Nanobody design against a bacterial multi-ubiquitin domain-containing protein

The surface that the starting nanobody covers on this bacterial multi-ubiquitin domain-containing protein is largely nonpolar. It runs from a short helix across a neighbouring strand and loop, where a glutamate pairs with basic side chains of the binder.

Target sequence: MSEHQTAEVDDDNVVDLLDVEECGKAGRKPPKARRYRIRIDKERYVVEVPEMTGRALLVLAGKTPPEQFTISQKLRGGQTETIGLDDVADFTRRGVERFMTLPLDQTEG

Starting nanobody: QLQLVESGGGLVQAGGSMRLSCAASRNIEFYSVGWHRQAPGKQRELVAKILLGYTSYADSVKGRFTISRDNTKNTVYLQMNSLKVEDTAVYYCAARFLGREPYYWGQGTQVTVSS

Here is the predicted structure of the unmutated complex.
Amino acid sequence: MSEHQTAEVDDDNVVDLLDVEECGKAGRKPPKARRYRIRIDKERYVVEVPEMTGRALLVLAGKTPPEQFTISQKLRGGQTETIGLDDVADFTRRGVERFMTLPLDQTEG
Amino acid sequence: QLQLVESGGGLVQAGGSMRLSCAASRNIEFYSVGWHRQAPGKQRELVAKILLGYTSYADSVKGRFTISRDNTKNTVYLQMNSLKVEDTAVYYCAARFLGREPYYWGQGTQVTVSS
């Protein structure tokens, strides 16, 4: 028989708004929240999902078509990770601070 | 403008199943799409919501209802199993871009569950 904990209670005890950058810089594990504030480049956005693909993040930030941009996440401690268009960025992961976009370089040499 | 058209409602016996469809007039990949219901004399309530593969459900329908989306058909579905008389309501499809304003609403479809 499954644990009772997952079925009925969490909505009443859920944080209303989580600031992902603040939580990531502090090194805290983000709690489950109804809304997440995320930073993409210099702008902040509020979303009602705990995760988004790289494609969805680019669309949210107005970087369209998303195939012409890259997106990366900055983690606590200075590491950056490129997020593929169909890869998922998890806002509840410890240490996520912000997202950064760049246009794809279409010139060689 | 986004237009939503619900279909699939009707009369069903308690314990039965029914699937509702919400056809959108354009691509809905980046829209939050939800099913709401309003029983006579009651307030409209959110039943189920889907955004970017993330789903959520009202406690009263968890385990019985499933929301899904087919982006190639611009359609969101509500599969309703183990139906109860208290599920009787007009069901409305609603959508908004990534949770932003405005909401777009369909005209509703009647679901009647008889004992």

All structures here are computed, and every effect on binding is a judgement drawn from the predicted interface rather than a measurement. Numbering runs sequentially along each chain and follows no antibody scheme.

At the start, binder F30 in CDR1 rests on target helix residues R55, A56 and V59. In CDR2, L51, L52 and Y54 together cover target V49, P50, M52 and A56, while L98 in CDR3 meets target M52 and L60. Binder K49 and R96 form salt bridges with target E48. This nanobody is the first running best.

Predicted affinity following G99P/R100T in CDR3 turns out lower, and the pair is dropped. Beforehand, binder G99 has no lasting contact and R100 only grazes target Y45 and L60. The variant cannot be placed reliably, so it is only a guess that proline restricts a backbone shape the loop needs.

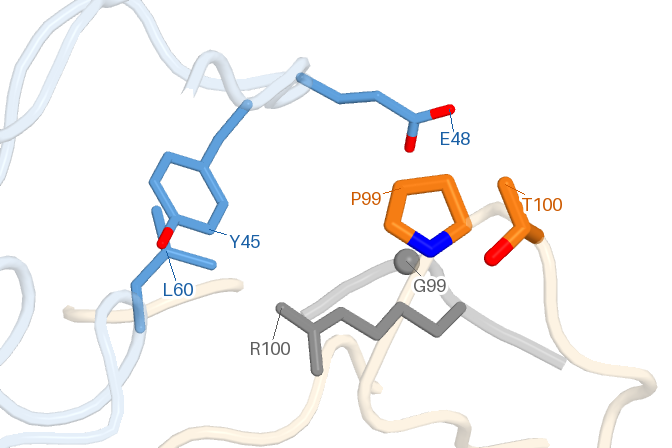
G99P/R100T is overlaid on the earlier pose, with old side chains gray, new ones orange, and target Y45, E48 and L60 blue. The close-ups each come from a single predicted structure, whose polar contacts are dashed; the text goes by what most predictions agree on, which may be fewer bonds.

With Y54W/G99R, the nanobody is expected to bind the target less readily, and the start stands. The substitutions enlarge the CDR2 ring that lies on target V49 and P50 and add a charge to CDR3. No dependable binding geometry emerges, and either change could be responsible.

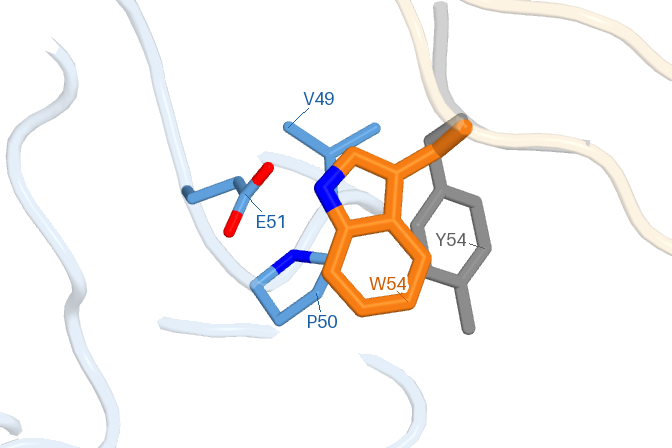
Y54W is overlaid on the earlier pose beside target V49, P50 and E51.

Against the running best, F30W/Y54G is predicted to make a poorer binder and is set aside. The new contacts are uncertain. Tryptophan may fit the target helix less well than phenylalanine, or the cost may lie in removing the ring that covers target V49 and P50.

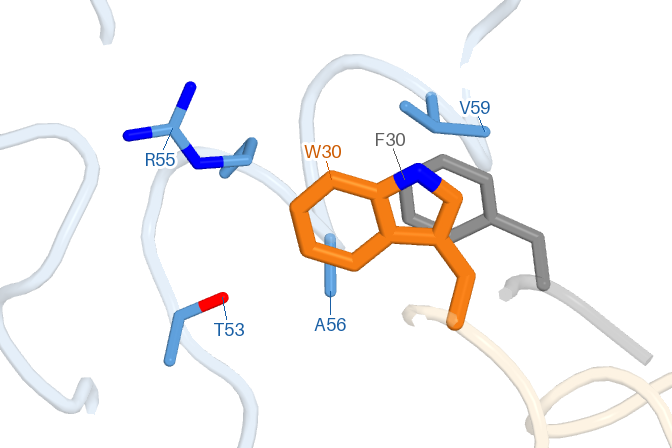
F30W is shown with target T53, R55, A56 and V59.

After E29D/R100Y, the computed affinity is lower, so the start again remains. Binder E29 in CDR1 has no regular partner, and R100 sits at the fringe of the interface. The variant's position is unresolved, and these sparse contacts do not explain the loss.

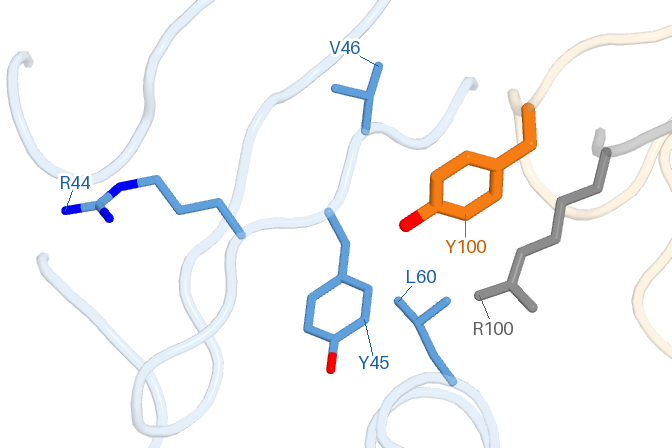
R100Y is shown with target R44, Y45, V46 and L60.

Modelled affinity following Y57R/L98M turns out much higher, and this design becomes the running best. In CDR2, R57 forms a salt bridge with target E8, where tyrosine had no stable contact. Binder M98 keeps leucine's contacts with target M52 and L60 and also reaches A56 and V59, plausibly because its flexible chain follows the helix surface better.

Nearby, binder Y54 now lies against target A7 and V9, and binder T55 makes a backbone hydrogen bond with target A7. The interface thus extends onto the target's N-terminal segment, though neither substitution can be credited alone.

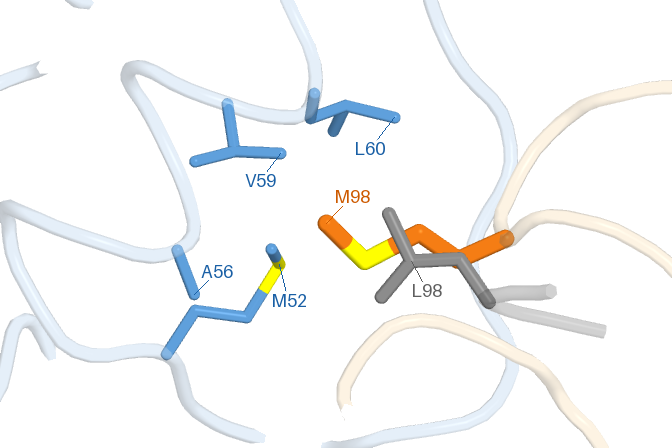
L98M is shown with target M52, A56, V59 and L60.

Carrying G53K/S56D in CDR2, the nanobody is predicted to bind far less readily, and the pair is rejected. The old residues brush the target from Q5 to V9, whereas the new ones find no lasting partner. The binder shifts, and its Y54 and T55 lose their hold on that segment. Repulsion between the new aspartate and target E8 is one possible cause.

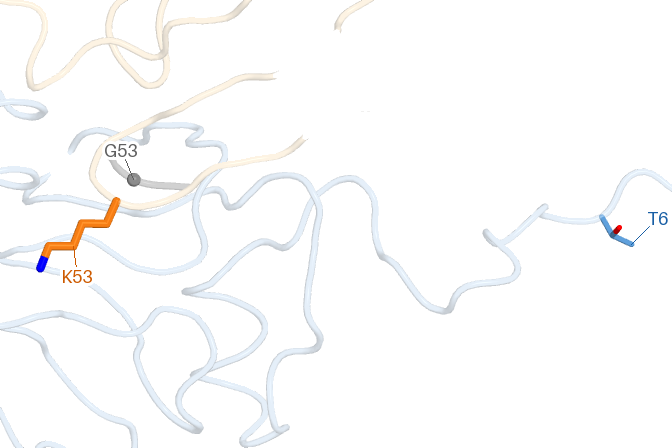
G53K is shown beside target T6.

Compared with the running best, L51Y/G53Y is predicted to give a much poorer binder and is discarded. Binder L51 had rested on target V49, with G53 skimming target Q5 to A7. Two added rings may crowd CDR2, but the modelled complex is too uncertain to show this.

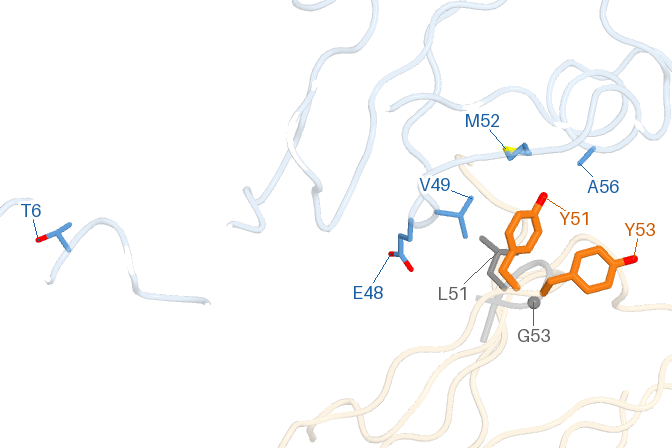
L51Y/G53Y is shown with target T6, E48, V49, M52 and A56.

After F30Y/G53R, the expected affinity is higher, and both substitutions are carried forward. Binder Y30 covers target A56 and V59 just as phenylalanine did. Binder R53 gains a salt bridge with target E51 and a backbone hydrogen bond with target A7. These contacts suggest that arginine ties the N-terminal segment to the main patch, although its effect is not isolated.

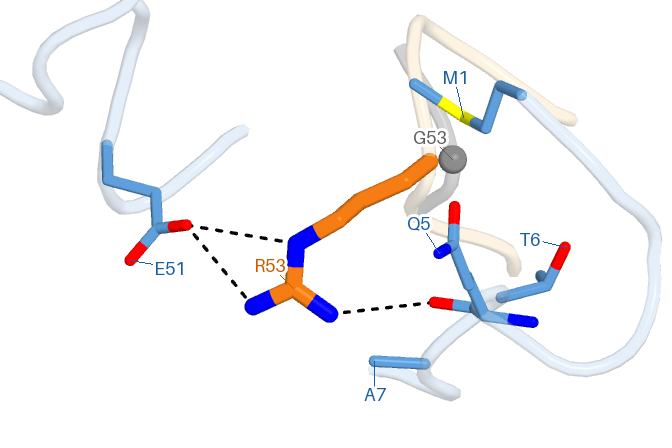
G53R is shown with target M1, Q5, T6, A7 and E51.

Computed affinity following S32Y in CDR1 comes out lower, so serine stays. Serine hardly reaches target E48, while tyrosine lies against it and hydrogen bonds to its backbone. However, binder R96 loses its salt bridge with that glutamate, and binder R100 loses a hydrogen bond to the backbone of target L60. The ring seems to displace more than it supplies.

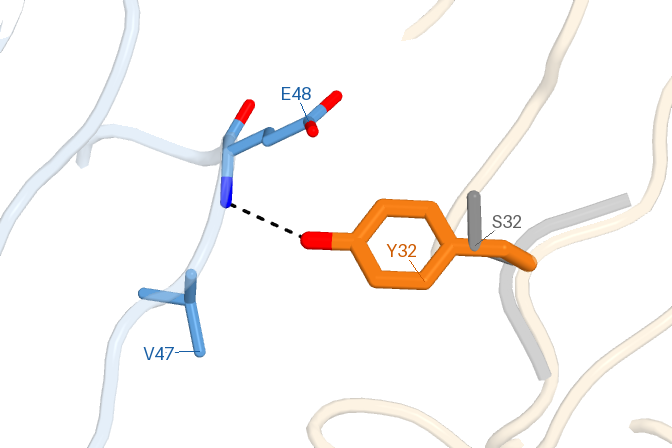
S32Y is shown with target V47 and E48.

With M98I/R100K in CDR3, the nanobody is modelled to bind less readily, and neither is kept. Binder I98 retains target M52 but trades V59 and L60 for V47, perhaps because a shorter, branched chain cannot reach the helix. Binder K100 merely brushes target Y45 and L60, without arginine's hydrogen bond to the L60 backbone.

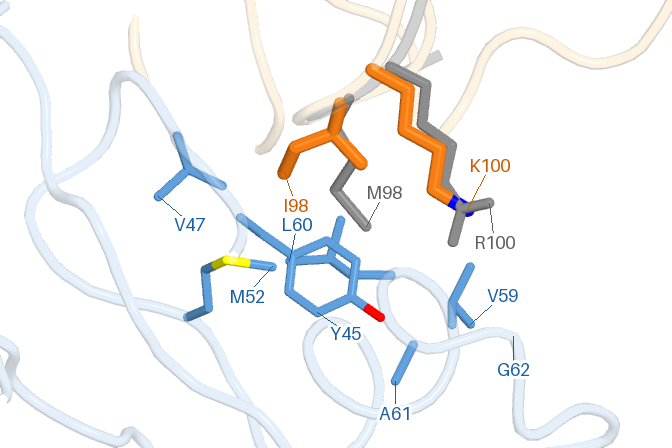
M98I/R100K is shown with target Y45, V47, M52, V59 and L60.

Against the running best, S56N/G99Y is predicted to leave a far poorer binder and is dropped. Both positions had been marginal and now gain contacts: binder N56 hydrogen bonds to target D11, and binder Y99 lies on target V47 and E48. Meanwhile, binder L51 and L52 come away from target V49 and M52, respectively. Gains at the rim apparently fail to repay the loss of central nonpolar packing.

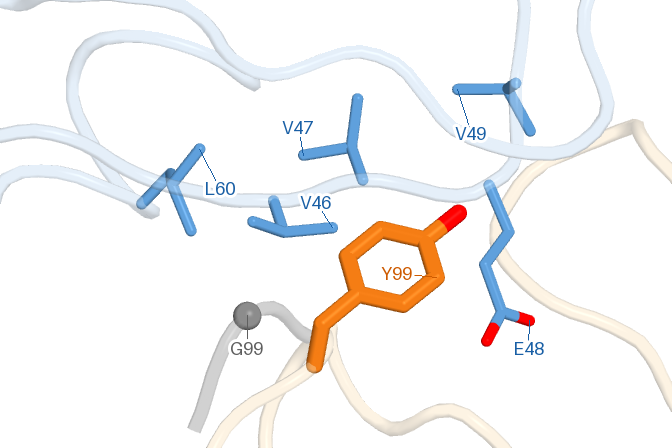
G99Y is shown with target V46, V47, E48, V49 and L60.

After R53I/M98Y, the predicted affinity is much lower, and the running best holds. Isoleucine cannot reproduce the salt bridge to target E51, and a rigid tyrosine may not fit where methionine meets target M52, V59 and L60. Without a trustworthy model of the new complex, both reasons remain inferences.

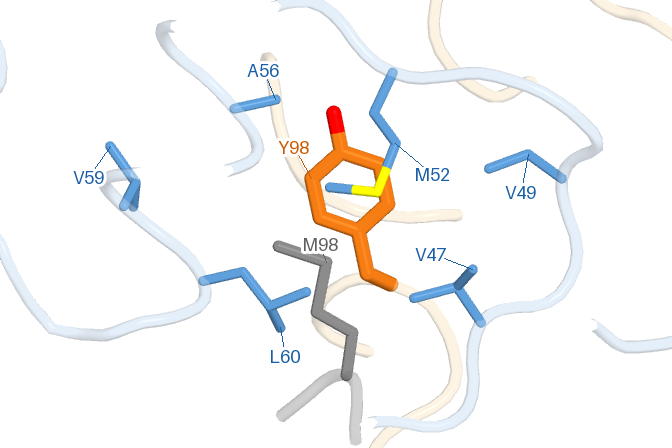
M98Y is shown with target V47, V49, M52, A56, V59 and L60.

Expected affinity following P102D in CDR3 turns out higher, making this the running best. Neither residue has a steady contact with the target, and binder R100 even loses its hydrogen bond to target L60. The contacts do not explain the gain, which might reflect a change in loop flexibility or charge.

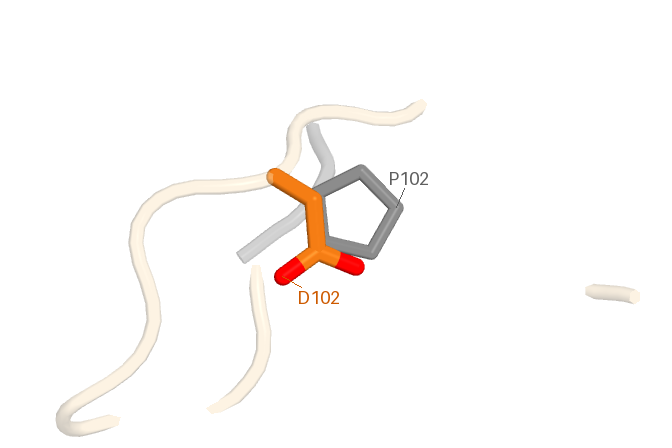
P102D is shown with no target residue near enough to draw.

Given L52F/T55M in CDR2, the nanobody is predicted to bind more readily, and both are retained. Binder F52 spans target V49, M52 and A56, where leucine had reached only M52. Binder M55 preserves threonine's backbone hydrogen bonds with target A7 and V9 and adds packing against T6 and E8. Binder R57 now also lies along target E8. Fuller coverage of both regions probably helps, though the two contributions cannot be separated.

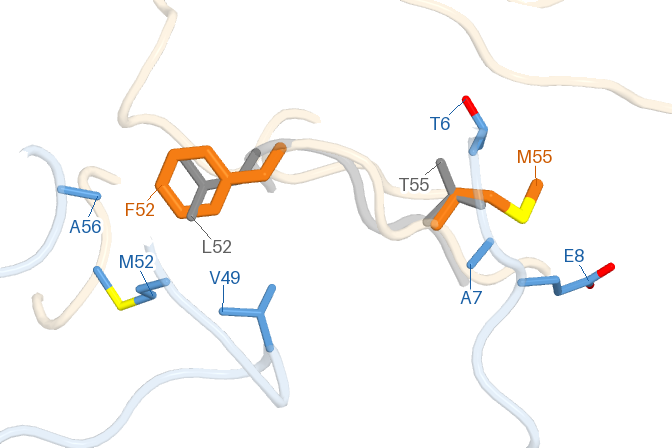
L52F/T55M is shown with target T6, A7, E8, V49, M52 and A56.

Relative to the running best, R53Y/R57I is predicted to produce a poorer binder and is not adopted. The salt bridges to target E51 and E8 disappear. Binder Y53 hydrogen bonds to target E51 but lacks the backbone bond to target A7, which binder I57 only grazes. The nanobody shifts, drawing its F52 off target M52 and its Y54 off target A7 and V9. The arginines may therefore help hold CDR2 in register.

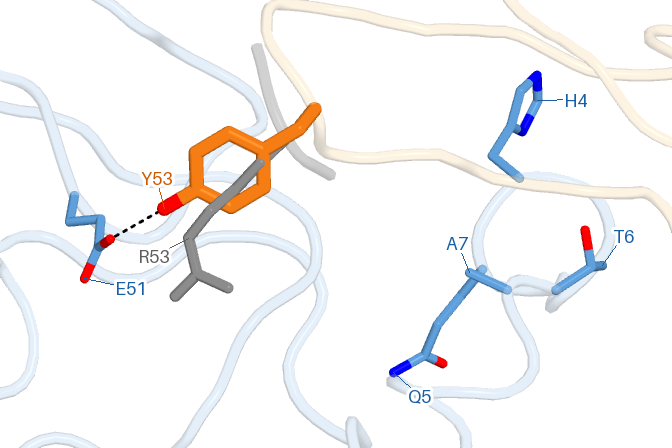
R53Y is shown with target H4, Q5, T6, A7 and E51.

After R57H/G99M, the modelled affinity is far lower, and the pair is rejected. Binder H57 still touches and hydrogen bonds to target E8, but the salt bridge is gone and binder M55 no longer packs there. Binder M99 reaches target V47, where glycine had only brushed target V46 and L60. A mostly neutral histidine may be a poor replacement for arginine, and CDR3 may also miss its glycine.

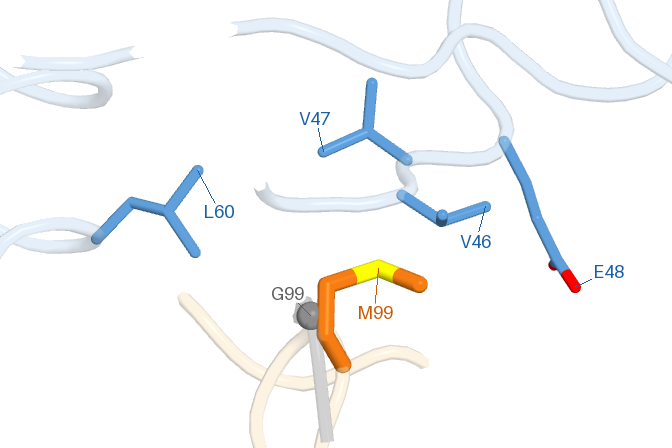
G99M is shown with target V46, V47, E48 and L60.

Predicted affinity following Y30E/R96N turns out much lower, leaving the running best unchanged. Binder E30 keeps contact with target V59 but loses A56, and binder N96 gives up the salt bridge with target E48. Binder M98 picks up target A56, which seems too little to offset a charge on the nonpolar helix face and a missing ion pair.

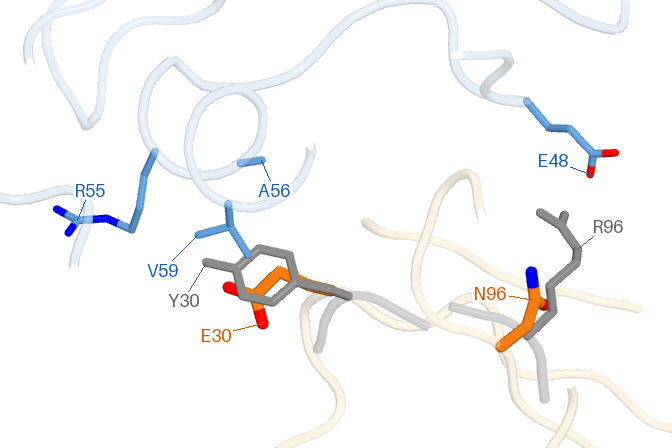
Y30E/R96N is shown with target E48, R55, A56 and V59.

The best design overall carries F30Y/L52F/G53R/T55M/Y57R/L98M/P102D and is predicted to bind far better than the start.

Final nanobody: QLQLVESGGGLVQAGGSMRLSCAASRNIEYYSVGWHRQAPGKQRELVAKILFRYMSRADSVKGRFTISRDNTKNTVYLQMNSLKVEDTAVYYCAARFMGREDYYWGQGTQVTVSS

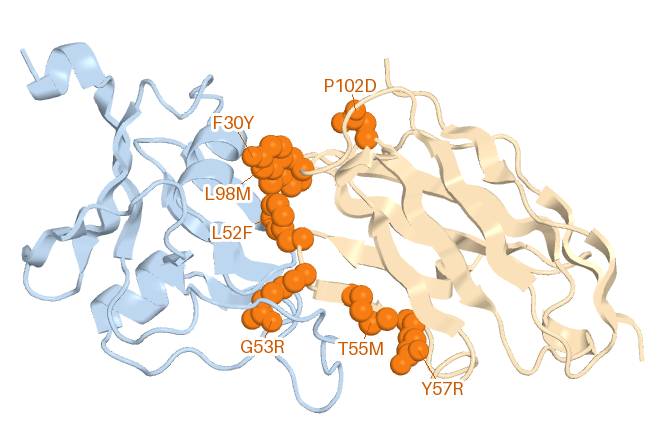
The whole final complex is shown with the target pale blue, the binder pale orange and the side chains that differ from the start as orange spheres.

For this target, the predictions favor a nonpolar centre flanked by positive charges. On the binder, that means an aromatic residue at 30 over target A56 and V59, leucine at 51 and phenylalanine at 52 around target V49 and M52, and a flexible methionine at 98 reaching target V59 and L60. Binder K49 and R96 pair with target E48, binder R53 with target E51, and binder R57 with target E8. CDR2 also holds the target's N-terminal segment through the Y54 ring, the M55 side chain and backbone hydrogen bonds from 53 and 55. Away from the contacts, aspartate is preferred to proline at binder position 102.

The predictions disfavor tyrosine in place of the binder's small S32, and designs that remove its salt-bridging arginines or put isoleucine or tyrosine at 98. Every design replacing binder G99 also fares worse, though always with a second substitution, so keeping glycine is a cautious choice. Above all, they argue against adding contacts at the rim at the expense of central packing or an existing salt bridge.